The target is pulmonary surfactant-associated protein B, Saposin B-type domain, from Canis lupus familiaris: QESKCQLCMFVTTQAGNHSEQATPQAIRQACLSSWLDRQKCEQFVEQHMPRLQTLASGGRDAHTTCQALGACRTTF

The starting antibody Fv, numbered sequentially along its heavy (H:) and light (L:) chains, is: VH: EVQLVQSGAEVKKPGESLKISCKGSGYIFSLYFIGWVRQMPGKGLEWMGIIYTLKGIIRYSPSFQGQVTISADKSITTAYLQWSSLKASDTAMYYCARWNFDPSEDSEHWGQGTLVTVSS VL: DIVMTQTPLSSPVTLGQPASISCRSSQSLPDYDGNTLLYWLQQRPGQPPRLLIYEASNRASGVPDRFSGSGAGTDFTLKISRVEAEDVGVYYCMQRSEKSQTFGGGTKVEIK

Predicted starting complex, target first:
């Protein structure tokens, strides 16, 4: 069962957040992975989408994004 | 059941290279971090670094930056710790661990350890 | 780096009696929404470490209730209310609130 931190790290990493905009489409598409519970992933993404997209934009790495969202509590 | 199985004990001479492994099973490897910990004989634990295995995103402890290489191969669900040139001071037990993102929701798992002995 | 200092180095305890282990950090560990990122691990002889306490005071799954953690800021304590033979080993505190995590030096608990 995936934690909020795992879901956040996976979708932000898979959306190709390299300094380019992480589109809502790319973030949602990450939830189609067979590795995730799709319903749980989609619920997480829809709950946080506006903030998730804003934080992921501008070149932040996945961990910084997910820490700022409050999904991950530890720094790495 | 989640398991982390490490490669066997090593006896090496100074200057030799070495790559030890940590194979994960019973979980989706690419969703987790793997950390490495050193324990010198009769001493405490030391954090070496961590890898997010999906994309190979690595963070080293400052004490170990440039001293070792952490890597992973997703196709065989295995993380690695590697030295290009061993020193006698590298003699230690090395553990891998699947680090918790949130211990209230997911448990922490440790490998059995790999003893590395470096002597002339 | 945050230095974690444990006392005592060794704690010989009579079976069934309490043990208390102190951990002090060189700087205040942040109280992240009431979650101090301070952890306690147990290492039994010949075994890998195991997580006992997370975020200062929460027992990890499967850890007996005789183990308890407390503290905030720079001062943290692990208590074992009644030491059993299986509790022999070395106990480490660890902070996970910086880019690199750091351990205390360890406290050996043994039966006298």
């Amino acid at each position: 069962q995936e934690s909020k931190c795992q879901l956040c790290m996976f979708v932000t990493t898979q959306a190709g957040n390299h300094s380019e905009q992480a589109t809502p489409q790319a973030i949602r598409q990450a939830c189609l992975s067979s590795w995730l519970d799709r319903q749980k992933c989609e619920q997480f993404v829809e709950q946080h989408m506006p903030r998730l997209q804003t934080l992921a934009s501008g070149g932040r790495d996945a961990h910084t994004t997910c820490q700022a969202l409050g999904a991950c509590r530890t720094t790495f | 059941e989640v398991q982390l199985v490490q490669s066997g004990a090593e006896v090496k001479k100074p200057g030799e290279s070495l790559k030890i492994s940590c194979k994960g099973s019973g979980y989706i490897f690419s969703l987790y971090f793997i950390g490495w910990v050193r324990q010198m004989p009769g001493k405490g634990l030391e954090w070496m670094g961590i890898i997010y295995t999906l994309k190979g995103i690595i963070r080293y402890s400052p004490s170990f930056q440039g001293q070792v290489t952490i890597s992973a191969d997703k196709s065989i669900t295995t993380a690695y710790l590697q030295w290009s040139s061993l020193k006698a001071s590298d003699t230690a037990m090395y553990y891998c661990a699947r680090w918790n993102f949130d211990p209230s929701e997911d448990s922490e798992h440790w490998g059995q350890g790999t003893l590395v002995t470096v002597s002339s | 780096d945050i230095v974690m200092t444990q006392t005592p180095l060794s704690s010989p305890v009579t079976l069934g009696q309490p043990a208390s282990i102190s951990c002090r950090s060189s700087q205040s560990l942040p109280d992240y929404d009431g979650n101090t990122l301070l952890y306690w691990l147990q290492q039994r002889p010949g075994q890998p470490p195991r997580l006992l306490i997370y975020e200062a005071s929460n027992r990890a799954s499967g850890v007996p209730d005789r183990f308890s953690g407390s503290g905030a800021g720079t001062d943290f304590t692990l208590k074992i209310s009644r030491v059993e033979a299986e509790d022999v080993g070395v106990y480490y505190c660890m902070q996970r609130s910086e880019k690199s995590q750091t351990f205390g030096g360890g406290t050996k608990v043994e039966i006298k």

All structures and binding effects described here are computed, not measured.

The first mutant has F to Y at position H:33, where the phenylalanine rests against the target's M9 and F76 (target residues carry no prefix). Good idea or bad idea for binding?

Bad idea; predicted binding drops, and the starting design remains the parent, the best design so far. The mutant cannot be placed reliably on the target. The added hydroxyl may be hard to accommodate in this parent.

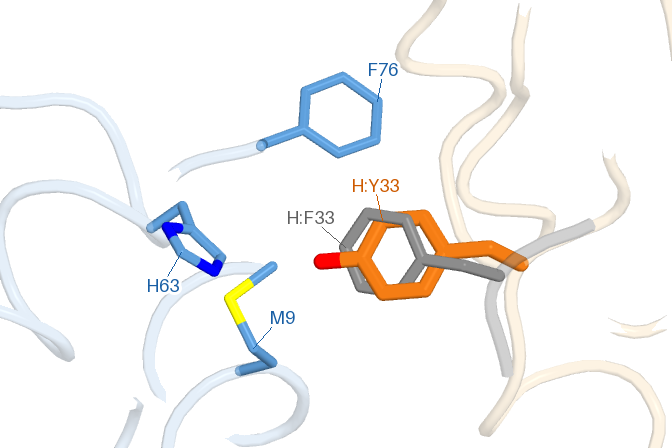
F to Y at position H:33, with the old side chain gray, the new one orange and target residues M9, H63 and F76 blue. Throughout, dashed lines are the polar contacts of just the one model drawn; the text counts only contacts that most of the models share.

H:K55 lies against the target's helical T13. Is binding enhanced by K to S at position H:55?

Yes, predicted binding is enhanced, and this mutant becomes the parent. Serine only grazes T13. H:D102 gains S3 but loses its salt bridge to R73, while H:Y52 leaves T13 and H:L54 leaves Q14. These contacts do not explain the gain, though a small neutral residue may cost less to hold here than a flexible, charged one.

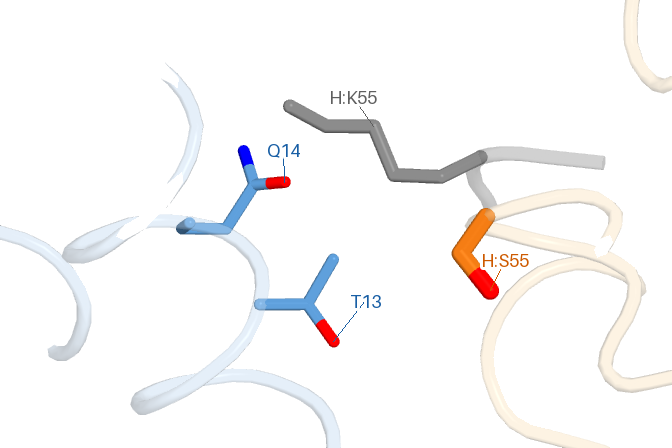
K to S at position H:55, beside target T13 and Q14.

H:D102 touches S3, and H:D102's light-chain counterpart in this mutant, L:R96, makes a backbone hydrogen bond to T74. Is D to Q at position H:102, together with R to S at position L:96, favourable or unfavourable?

Strongly unfavourable in the prediction, so the parent stays. No dependable bound arrangement emerges. Removing the charged side chains may unsettle the binding loops, but neither replacement can be blamed alone.

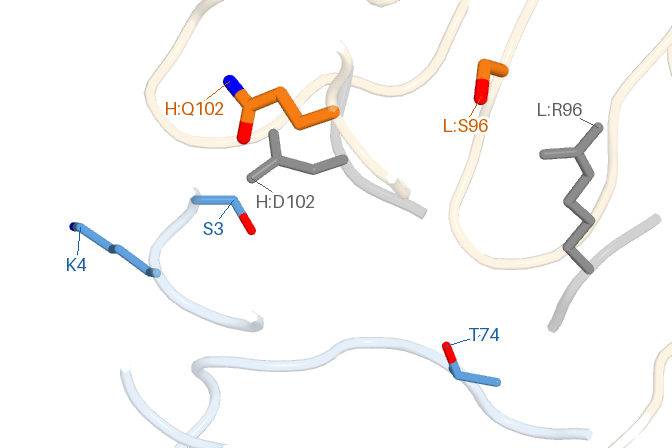
D to Q at position H:102 and R to S at position L:96, with target S3, K4 and T74.

H:Y52 leans on M9 and hydrogen-bonds to the backbone of F10. Y to L at position H:52: good idea or bad idea?

Bad idea; predicted binding drops steeply, and the parent is kept. The mutant's placement is uncertain, but leucine lacks both the ring and the hydroxyl, which probably suit this helix face.

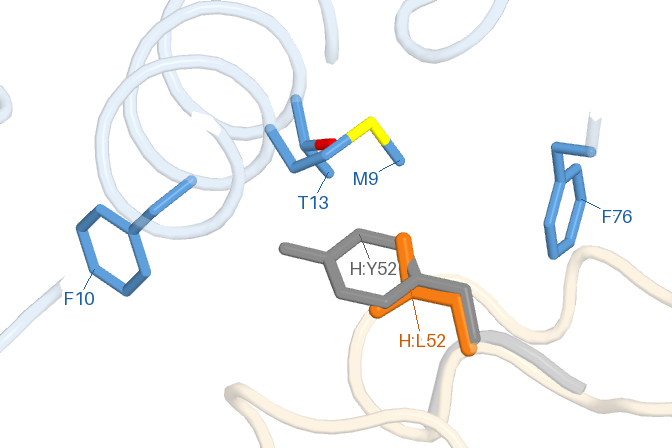
Y to L at position H:52, laid onto the parent's pose, with target M9, F10, T13 and F76.

H:L54 sits against F10 and T13. Does L to W at position H:54 enhance binding?

No, modelled binding is greatly diminished, and the replacement is dropped. There is no trustworthy pose to inspect. The rigid indole is plausibly too bulky for a spot that accommodates leucine.

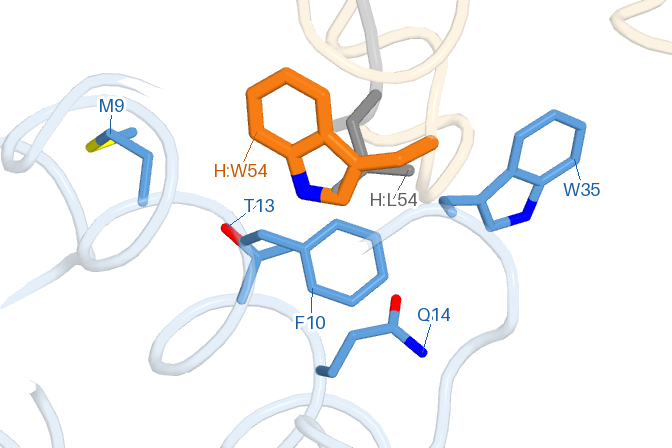
L to W at position H:54, among target M9, F10, T13, Q14 and W35.

H:L31 contacts F10 and L36 and makes a backbone hydrogen bond to Q6. Is L to I at position H:31 favourable or unfavourable?

Unfavourable, as computed, so leucine stays. Isoleucine keeps Q6 and F10 but misses L36. Elsewhere, L:Y32 leaves R73 and L:R96 loses its bond to T74. Branching closer to the backbone probably fits this hydrophobic patch less well.

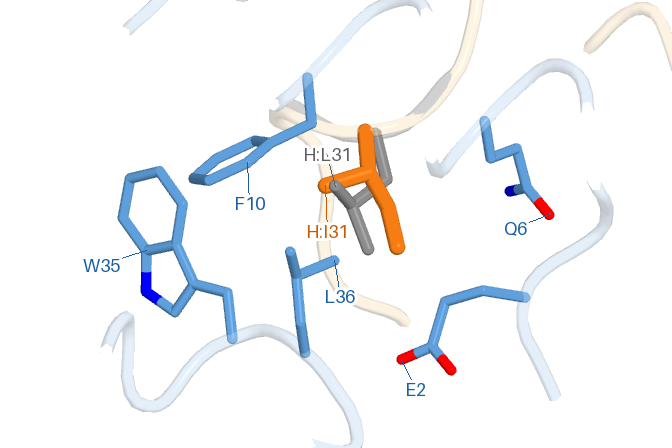
L to I at position H:31, near target Q6, F10 and L36.

H:S30 touches W35 in a target loop. How about S to P at position H:30, good idea or bad?

Good idea; predicted affinity rises, making this the new parent. Proline still meets W35, H:Y52 regains T13 and H:L54 regains Q14. L:L37 moves from R73 to T74, while L:Y32 loses R73 and L:R96 its bond to T74. Proline may stiffen the binder's loop while offering the indole a nonpolar ring.

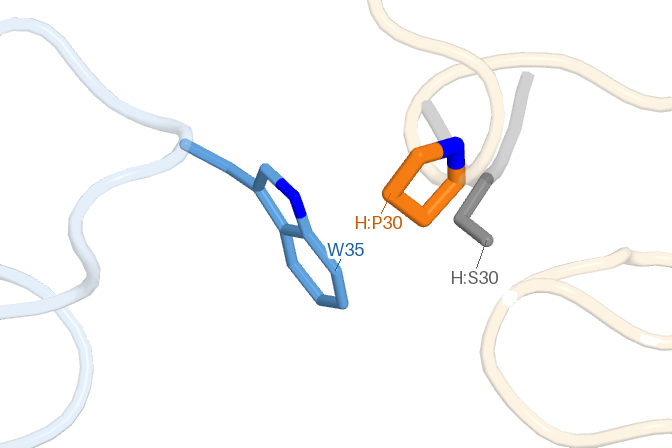
S to P at position H:30, next to target W35.

H:D102 now touches C72 and hydrogen-bonds to the backbone of R73, and L:L37 rests on T74. Is binding enhanced by D to Y at position H:102 plus L to H at position L:37?

No, predicted binding is essentially unaltered, and the parent stands. Tyrosine keeps the aspartate's contacts and adds packing against C5 and R73; histidine meets F76. H:I28, H:F29 and H:P30 gain contacts, but H:L31 loses L36, H:I50 loses F76 and H:Y32 loses its bond to Q6. Gains and losses may cancel.

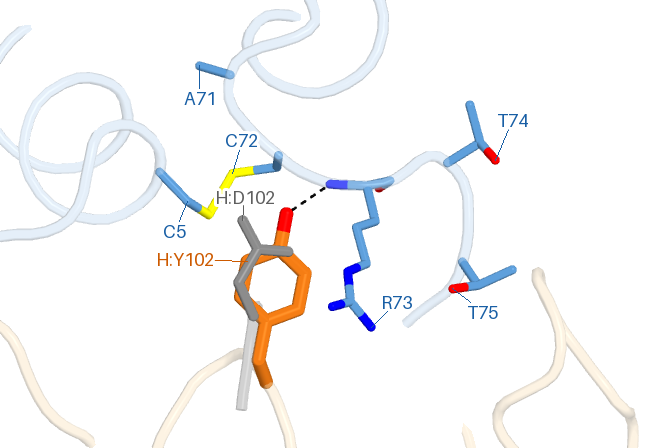
D to Y at position H:102, with target C5, C72, R73 and T74.

In the current parent, H:F33 contacts only F76. Is F to Y at position H:33 favourable or unfavourable in this setting?

Favourable, by prediction, and it is carried forward. Tyrosine brushes M9 and H63 of the target. H:I28 gains E2, H:F29 gains W35 and H:P30 gains F10, while H:I50, H:R59 and H:F101 stop packing against F76. The same replacement hurt earlier, so H:S55, H:P30 or both presumably allow a fit that accommodates the hydroxyl.

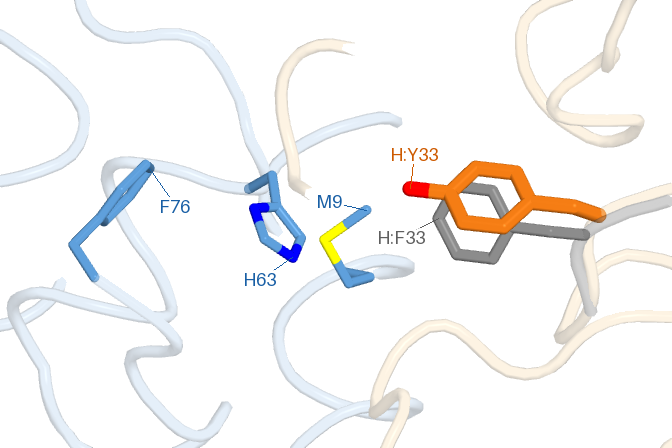
F to Y at position H:33, with target M9, H63 and F76.

H:F101 covers C5, Q6 and M9, and H:S104 hydrogen-bonds to R73. F to V at position H:101 with S to D at position H:104: good idea or bad idea?

Good idea; computed affinity rises, and both enter the parent. Valine keeps the same partners and adds a backbone hydrogen bond to target H63, while aspartate only skims R73. H:N100 gains a hydrogen bond to Q6, but those from H:L31 to Q6, H:Y52 to M9 and L:N35 to R73 disappear. Valine may let the backbone approach, and aspartate may attract R73, but their effects cannot be separated.

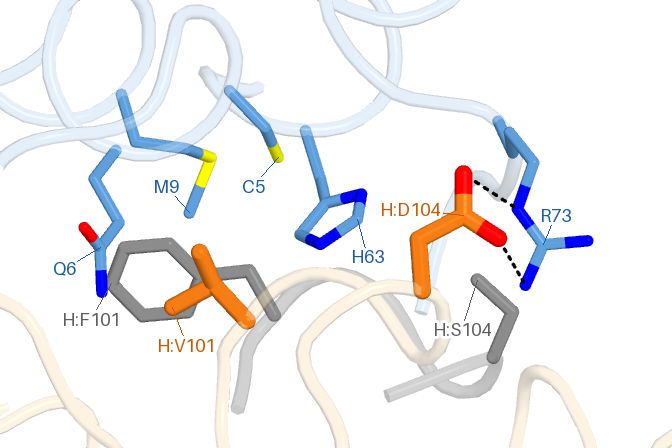
F to V at position H:101 and S to D at position H:104, with target C5, Q6, M9, H63 and R73.

H:P103 lies against T74. Is binding enhanced by P to Q at position H:103?

No, it is expected to be essentially unaltered, so proline stays. Glutamine also touches T74, H:Y33 reaches F76, and H:R59 and H:D102 bond to the backbones of F76 and T74, respectively. Such bonds may merely replace ones made with water.

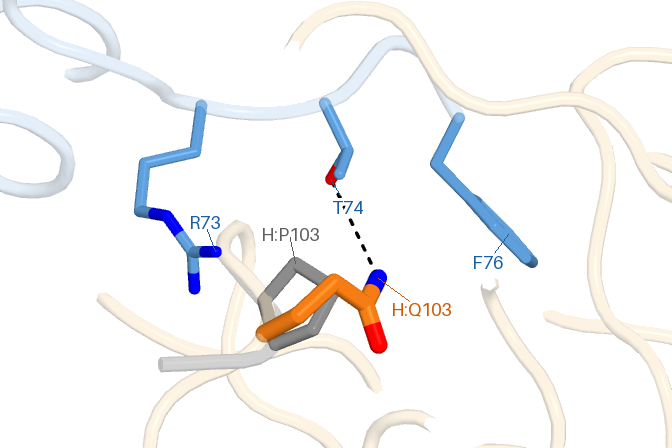
P to Q at position H:103, beside target R73, T74 and F76.

L:N35 now makes only glancing contact with R73. Would N to W at position L:35 be favourable or unfavourable?

Neither; it looks neutral in the prediction and is not kept. Tryptophan settles against R73, as does H:D102. Covering more of a flexible, charged side chain may cost as much as it returns.

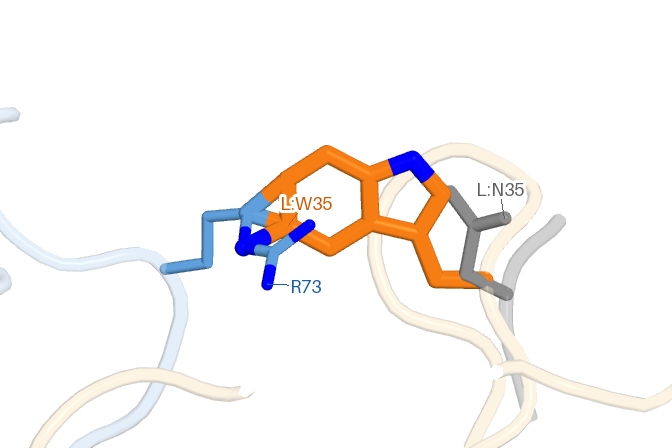
N to W at position L:35, next to target R73.

H:F29 rests against the target's W35. Is F to W at position H:29 a good idea or a bad one?

A bad one; predicted binding drops, and phenylalanine stays. Tryptophan retains W35, H:L31 gains L36 and H:Y33 gains F76, but H:D102 loses its bond to the R73 backbone. The larger ring may shift the binder enough to disturb that bond.

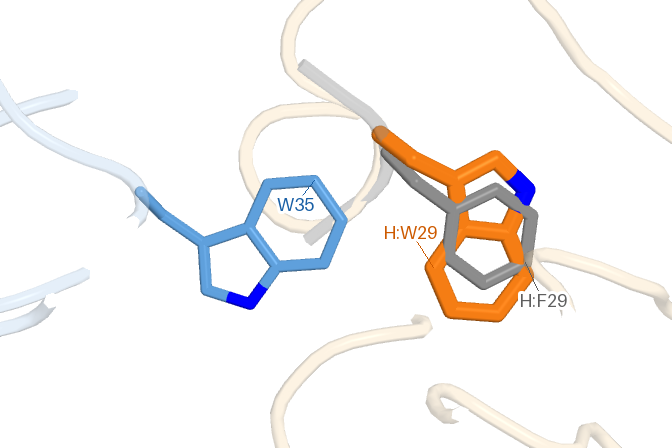
F to W at position H:29, against target W35.

H:N100 hydrogen-bonds to Q6. Does N to G at position H:100 enhance binding?

No, computed binding is essentially unaltered, and the parent remains. Glycine has no lasting contact, and H:F29 and H:P30 lose W35 and F10, respectively. However, H:L31 recovers its backbone bond to Q6, H:Y33 presses on target H63 and L:R96 bonds to the F76 backbone, which may compensate.

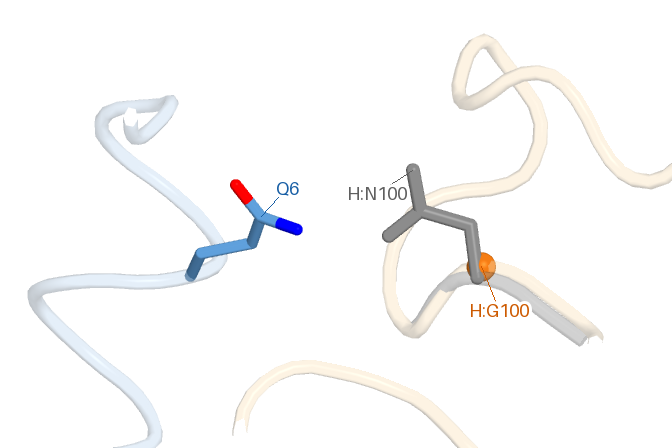
N to G at position H:100, near target Q6.

H:I50 no longer touches the target consistently. Is I to L at position H:50 favourable or unfavourable?

Neither; the predicted effect is neutral, so isoleucine stays. Leucine also finds no regular partner, although H:Y33 gains packing with target H63. A conservative swap with so little contact probably matters little.

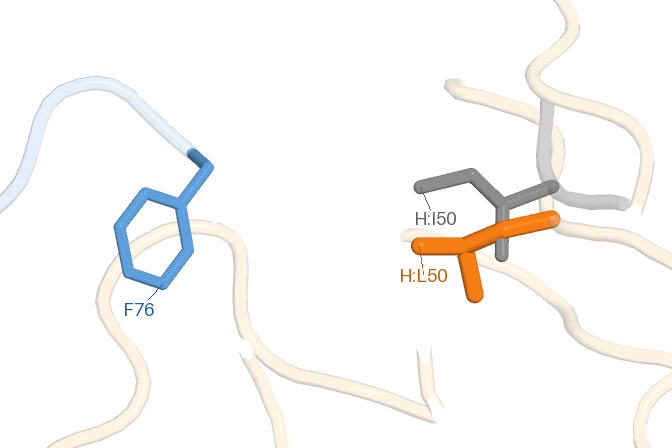
I to L at position H:50, with target F76.

The best design overall carries K to S at position H:55, S to P at position H:30, F to Y at position H:33, F to V at position H:101 and S to D at position H:104. It has a confidently modelled interface and is predicted to bind far better than the start.

Its sequence is: VH: EVQLVQSGAEVKKPGESLKISCKGSGYIFPLYYIGWVRQMPGKGLEWMGIIYTLSGIIRYSPSFQGQVTISADKSITTAYLQWSSLKASDTAMYYCARWNVDPDEDSEHWGQGTLVTVSS VL: DIVMTQTPLSSPVTLGQPASISCRSSQSLPDYDGNTLLYWLQQRPGQPPRLLIYEASNRASGVPDRFSGSGAGTDFTLKISRVEAEDVGVYYCMQRSEKSQTFGGGTKVEIK

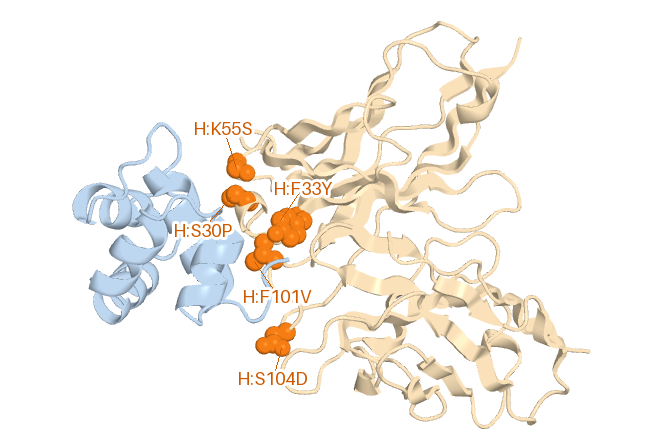
The final complex, with the target pale blue, the binder pale orange and side chains that differ from the start as orange spheres.

The predictions favour a binder whose heavy chain covers the target's helical C5, Q6, M9, F10, T13 and Q14, plus the loop residue W35, with well-sized, mostly nonpolar side chains. H:I28, H:F29 and H:P30 meet W35, H:L31 and H:L54 meet F10, and aromatic H:Y52 spans M9 and T13. Hydrogen bonds run from H:Y32 to Q6, and from H:Y33 and the H:V101 backbone to target H63. Small, neutral serine is preferred to lysine at H:55, H:V101 and H:D104 are supported as a pair, and tyrosine at H:33 helps only in the later setting. At the target's C-terminal loop, acidic H:D102 and L:E55 hold the backbone and side chain of R73, respectively.

The predictions argue against tryptophan at H:29 or H:54, isoleucine at H:31, leucine at H:52, and glutamine at H:102 combined with serine at L:96. Extra contacts along R73 to F76 bring no clear predicted gain, so fit appears to matter more than added bulk.